The nanobody covered a patch on a FeoA domain protein from Eubacteriales where a helix lies beside a short stretch of β-sheet and its adjoining loops. The patch offered exposed backbone, several hydrophobic side chains and an arginine on either flank.

The target sequence was: MRLSELERGRKARIVCLELEQTIVKRLMALGVIPGSPIEWIGSGPLKDPQIYRVRGCQFALRFEEAQRIRVEEMREGLCARLR

The starting nanobody was: QVQLQESGGGLVQAGGSLRLSCAASGGISSINYMAWFRQAPGKAREFAAGIATVGGWTDYEDSVKGRFTISRDNAKNTMYLQMNSLKPEDTAVYYCAASKTVEAYNGFPESLVDYWGKGTQVTVSS

The two are predicted to dock like this:
């Protein structure tokens, strides 16, 4: 799934970053790397920017950038969690 | 509460230099991005330069690239803006801004600013 599809209260794990190098380097410096858990916090007044959190750090992305990050839903307690 | 205080503004001739300072105090451990915004007479307040406190990257508006340098002294909790080769169009009130949110893309929207300084006037005469 795309990071832009992540809803409030849901957590996901980063799979890959399909972004330009400058943005990739900045995200990696914030700990946004494959395997990192990420959550959606909210958005600006016009759904832009999108606000996320990784390891306690809040950061902002444009909606278009969030569409270019692949994530997978985190499966904690798989038997207890329904899709 | 985070409090921000600017200093270093003034009157300078075109081609001259100024260094702005912004001292931060209070609950500053939550600040992940700091920036300078400026408001020219009759215009909206606009982003000029920013620095991420995590990761350390800097961002600049195109019109100031190569002339302005933002930096931060973590020990003094102070951000600086070195402004060289000043032009009359740089005349503005310069505001220190701080946010709990760091931006990964170029520029920083005013809507993400959590704390503002009072501003310091910079006037560049021809």

Residues are numbered sequentially along each chain, without an antibody numbering scheme. Every structure here, and every gain, loss or lack of change, was computed rather than measured.

At the outset, the binder's CDR2 lay against the target helix bearing R26 and L30, while CDR3 ran along the target strand from Q58 to A60 and reached across to P49 and R62. Each step mutated the working design, the best so far, and was compared with it.

The first step, L112->F in CDR3, was predicted to diminish binding. The leucine had rested on target P49, and the phenylalanine also reached G44 and I51. The wider contact does not explain the loss, and the starting nanobody remained the working design.

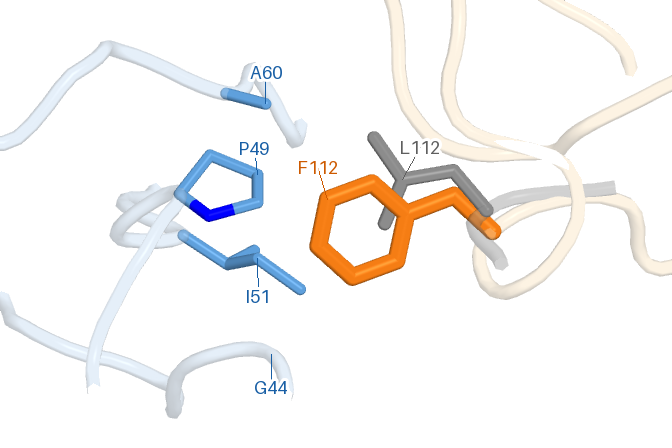
L112->F beside target G44, P49, I51 and A60, with the old side chain in gray, the new one in orange and target residues in blue. Each close-up shows one of several predicted models, with close polar atoms joined by dashes; the discussion ignores those that don't recur across predictions.

With G55->N, T101->A and S111->L together, predicted binding was sharply reduced. Binder G55 and S111 had only grazed target A29 and P45, whereas T101 had hydrogen-bonded to target Q58 and packed against F59 and A60. The variant could not be docked with confidence. Trimming the threonine is a plausible cause, but it was not tested separately.

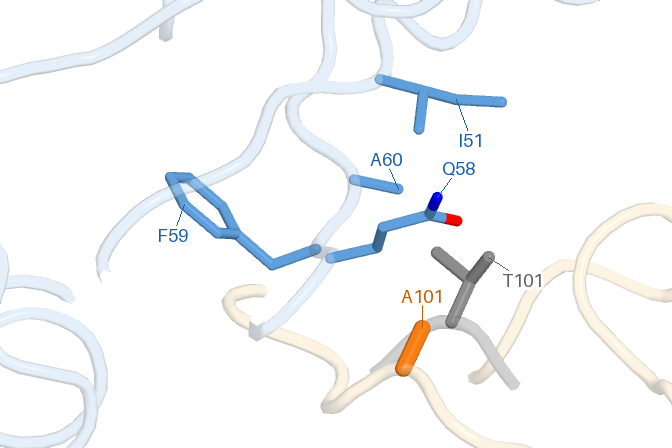
T101->A beside target I51, Q58, F59 and A60.

The CDR3 combination P109->L, S111->P and L112->F left predicted binding essentially unchanged. Binder F112 covered target P49 and I51, L109 brushed P49, and P111 lost the serine's faint touch on P45. The unmutated T101 also settled against target Q58. The accompanying mutations apparently offset the cost of F112, but the set was not kept.

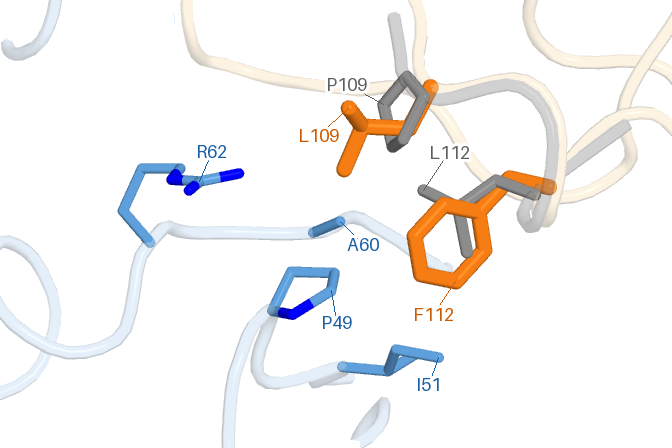
L112->F and P109->L among target P49, I51, A60 and R62.

T101->V was expected to reduce affinity. Valine has nearly the shape of threonine, with a methyl in place of the hydroxyl. It packed on target Q58, F59 and A60 but gave up the hydrogen bond to Q58, which probably accounted for the loss in this setting.

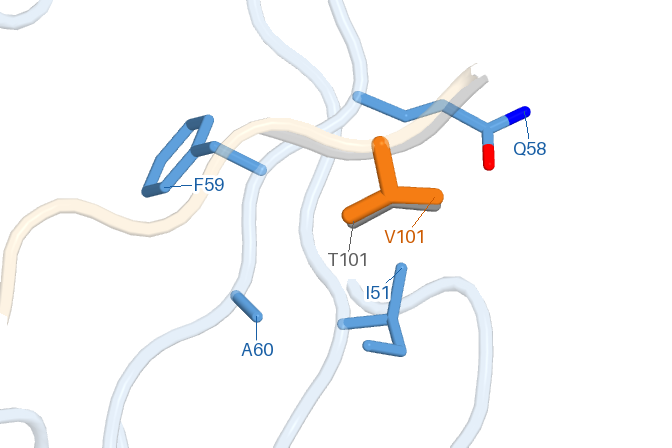
T101->V against target I51, Q58, F59 and A60.

Combining N32->L, W57->E and A104->Y was predicted to impair binding severely. Binder N32, in CDR1, had been at the fringe near target C57. W57 had lain over target R26 and L30, and A104 had touched L27 while its backbone hydrogen-bonded to R26. No reliable complex emerged. Stripping the tryptophan from the helix or crowding the alanine's site could each have been responsible.

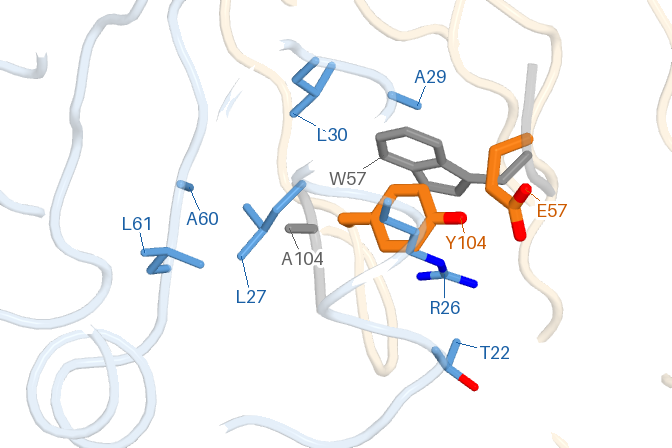
A104->Y and W57->E overlaid on the earlier pose, near target R26, L27, L30 and L61.

V102->L alone was predicted to diminish binding greatly. The binder's valine had packed against target L30 and F59 while its backbone paired with Q58 and A60, as a strand does in a sheet. With leucine, the binding mode became uncertain. Valine favors extended backbone and is compact, so the longer leucine may have disturbed both the pairing and the fit.

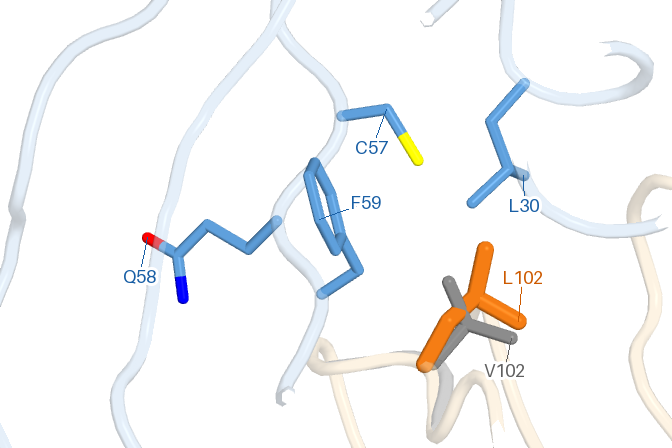
V102->L near target L30, C57, Q58 and F59.

Predicted binding was reduced by T101->I. The isoleucine packed on target Q58, F59 and A60 and extended to I51, but like valine it could not hydrogen-bond to Q58. The extra hydrophobic contact apparently did not compensate.

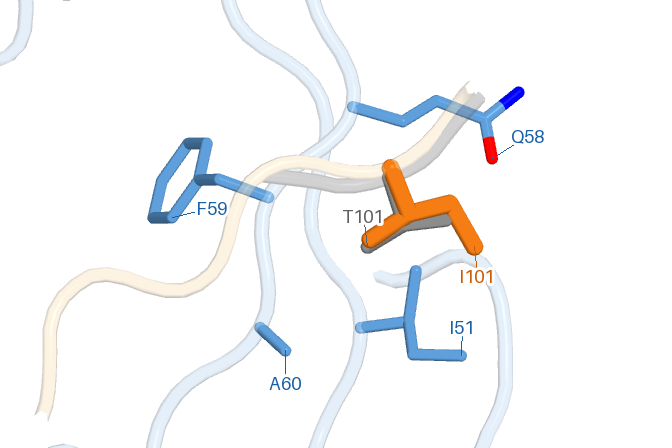
T101->I alongside target I51, Q58, F59 and A60.

T101->S was expected to reduce affinity drastically. Serine kept a hydroxyl that might have reached target Q58, but lacked the methyl group that filled out threonine's shape against F59 and A60. No dependable pose was found, which suggested that a hydroxyl alone was insufficient.

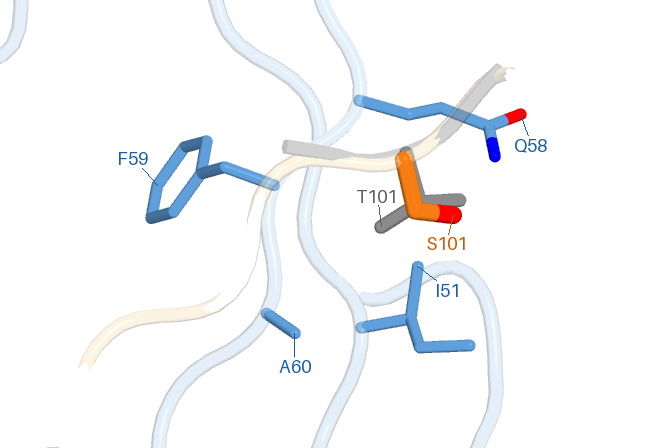
T101->S superimposed on the earlier pose, with target I51, Q58, F59 and A60.

T101->N was predicted to impair binding heavily. Asparagine can form hydrogen bonds, yet the model could no longer place the nanobody on the target strand with any certainty. Only threonine, valine and isoleucine had held the pose at this position, pointing to a need for their shared branch at the β-carbon.

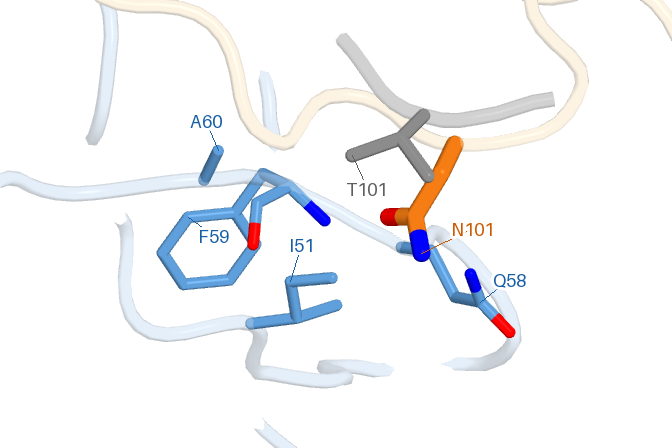
T101->N superimposed on the earlier pose, with target I51, Q58, F59 and A60.

For T58->E, A104->D and N106->A together, predicted binding was much reduced. Binder T58 and N106 had only skimmed target R26, and A104 had sat against L27. The variant had no trustworthy pose. Acidic residues might seem suited to the nearby arginine, but aspartate at 104 would bring a charge against a leucine, one possible cost among these mutations.

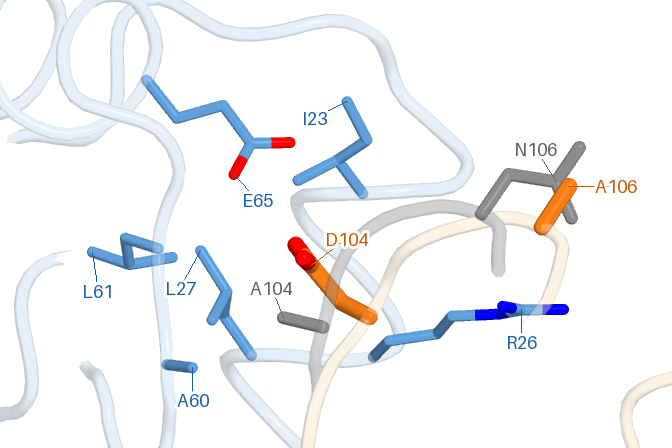
A104->D and N106->A near target I23, R26, L27, L61 and E65.

L112->R was predicted to diminish binding sharply. It replaced the binder's nonpolar contact on target P49 with a long, charged side chain, and the complex lost its defined arrangement. That corner of the target seemed to prefer a hydrophobic cover.

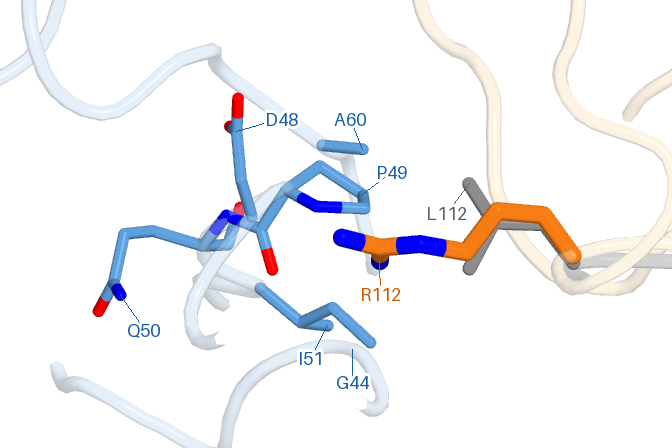
L112->R placed on the earlier pose, near target G44, D48, P49 and I51.

N32->W was expected to reduce affinity by a wide margin. The binder's asparagine had made only glancing contact with target C57, so lost contacts hardly explain why the docking became unreliable. There may have been no room for an indole ring.

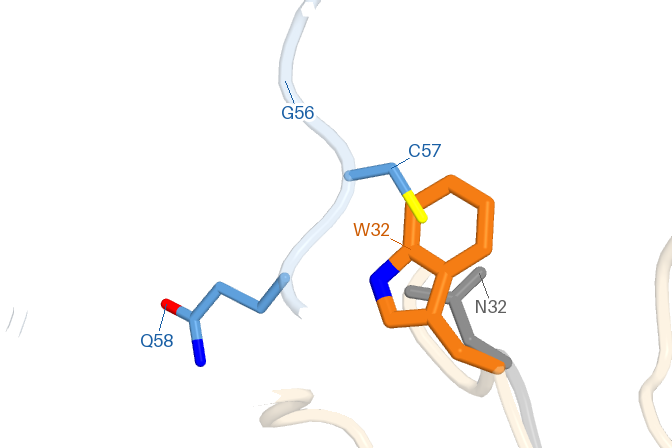
N32->W placed on the earlier pose, near target G56, C57 and Q58.

In CDR2, D59->P was predicted to impair binding. The aspartate had formed a salt bridge with target R26, and the variant gave no convincing pose. Proline removed the charge and also constrains the backbone, so either effect could have contributed.

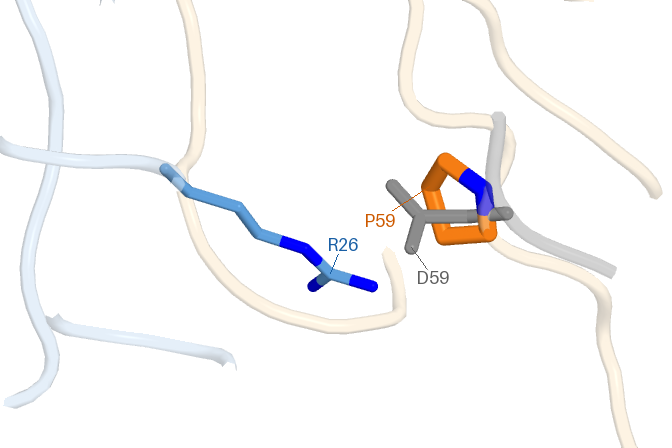
D59->P opposite target R26.

With D59->R, predicted binding was greatly reduced. The mutation put a positive charge where the binder's acid had met target R26, and again the pose was unresolved. That this cost more than proline was consistent with repulsion adding to the loss of the salt bridge.

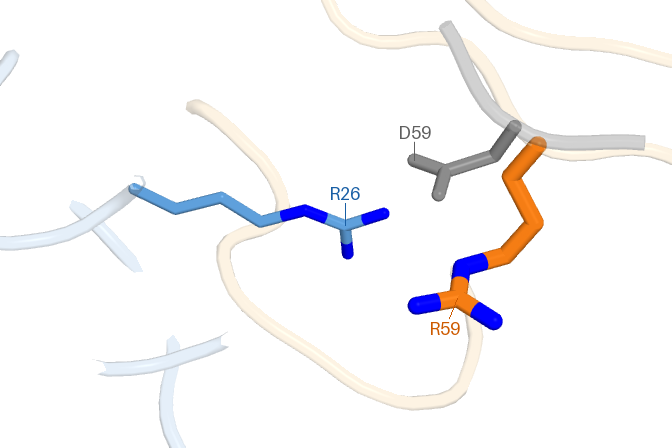
D59->R opposite target R26.

V54->I was predicted to make little difference to binding. Both side chains packed on target L30, and the added carbon found no new partner. The working design was still the starting nanobody.

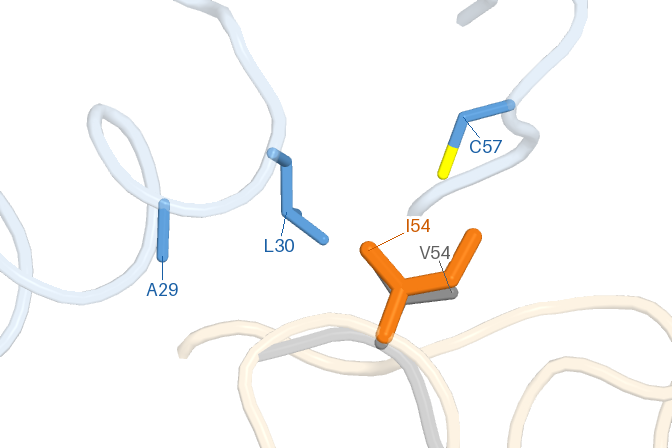
V54->I near target A29, L30 and C57.

T101->V, E103->A and L112->F together were predicted to boost binding, and this variant became the working design. Binder V101 lost the hydrogen bond to target Q58 but packed on I51, Q58, F59 and A60. F112 spread over target G44, P49 and I51, while position 103 still only grazed A60. Elsewhere, binder A104 lost contact with target L27, and Y105 with E65.

V101 and F112 had each been unfavorable alone. Here both touched target I51 and may have formed a shared hydrophobic surface, or removing the glutamate may have helped. No variant separated these explanations.

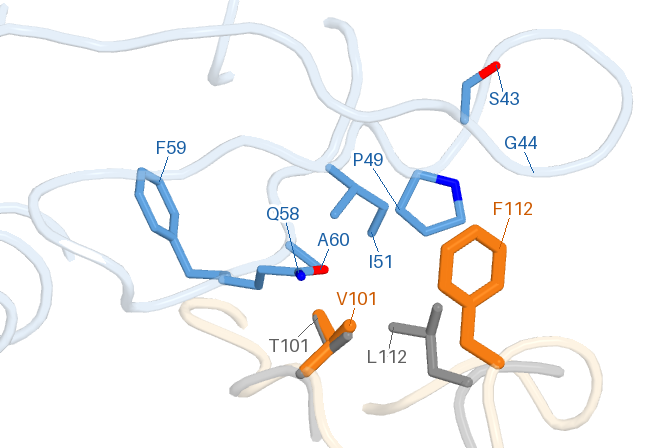
T101->V and L112->F around target G44, P49, I51, Q58, F59 and A60.

On that background, V54->P, V102->I and Y105->K were expected to reduce affinity steeply. Binder V54 and V102 had both pressed on target L30, with V102 also pairing with the strand. The ring of Y105 had lain across target P49, A60, L61 and R62. The variant could not be positioned reliably. Lysine would sacrifice that ring and bring a positive charge near R62, although the other mutations could equally have done the damage.

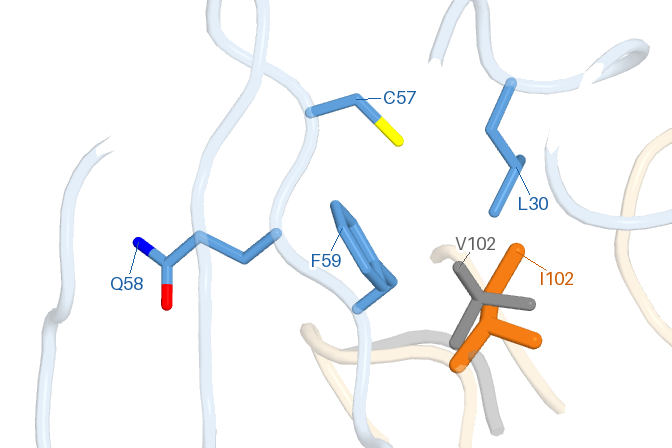
V102->I overlaid on the earlier pose, near target L30, C57, Q58 and F59.

A104->V was predicted to improve binding and was carried forward. The valine retained the alanine's backbone hydrogen bonds to target R26 and A60, and added packing against R26, L27 and L61. A modest increase in nonpolar bulk seems to have filled space between the target's helix and strand without disturbing the backbone.

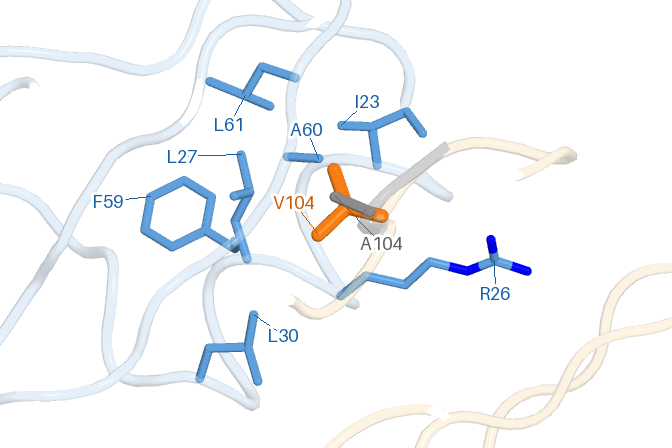
A104->V among target I23, R26, L27, L30, A60 and L61.

Predicted binding was improved by S111->D, which joined the working design. The binder's aspartate, like the serine before it, made only marginal contact with target P45, so the contacts do not explain the gain. An effect on CDR3 conformation or on longer-range electrostatics is possible.

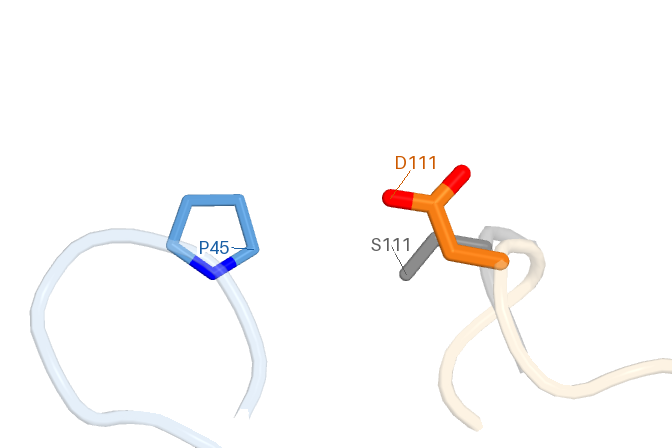
S111->D beside target P45.

The best design overall thus carried T101->V, E103->A, A104->V, S111->D and L112->F, all in CDR3. It had a confidently modelled interface and was predicted to bind far better than the starting nanobody. In this complex, binder P109 also packed on target P49, F112 reached S43, and N106 made a backbone hydrogen bond to R62.

Its sequence was: QVQLQESGGGLVQAGGSLRLSCAASGGISSINYMAWFRQAPGKAREFAAGIATVGGWTDYEDSVKGRFTISRDNAKNTMYLQMNSLKPEDTAVYYCAASKVVAVYNGFPEDFVDYWGKGTQVTVSS

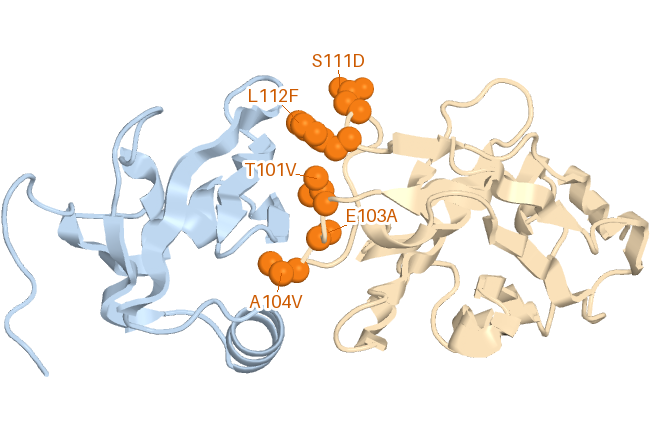
The whole final complex, with the target in pale blue, the binder in pale orange and side chains that differ from the start as orange spheres.

Against this target, the predictions favored a CDR3 that paired its backbone with target Q58 and A60 and presented compact, β-branched side chains. That meant valine at binder 102 against target L30, valine at 104 against L27 and L61, and threonine or valine at 101. The preferred design covered the target's P49 region with binder Y105 and F112, though F112 and V101 gave a gain only when combined with each other and A103. It also had aspartate at 111, for reasons the contacts left open. On the target helix, the predictions favored an acid at binder 59 facing R26 and valine or isoleucine at 54 on L30, with W57 retained over both.

They argued against serine or asparagine at binder 101, leucine at 102, tryptophan at 32, proline at 59, and arginine at 59 or 112. Tyrosine and aspartate at 104 were also suspect, but appeared only alongside other mutations.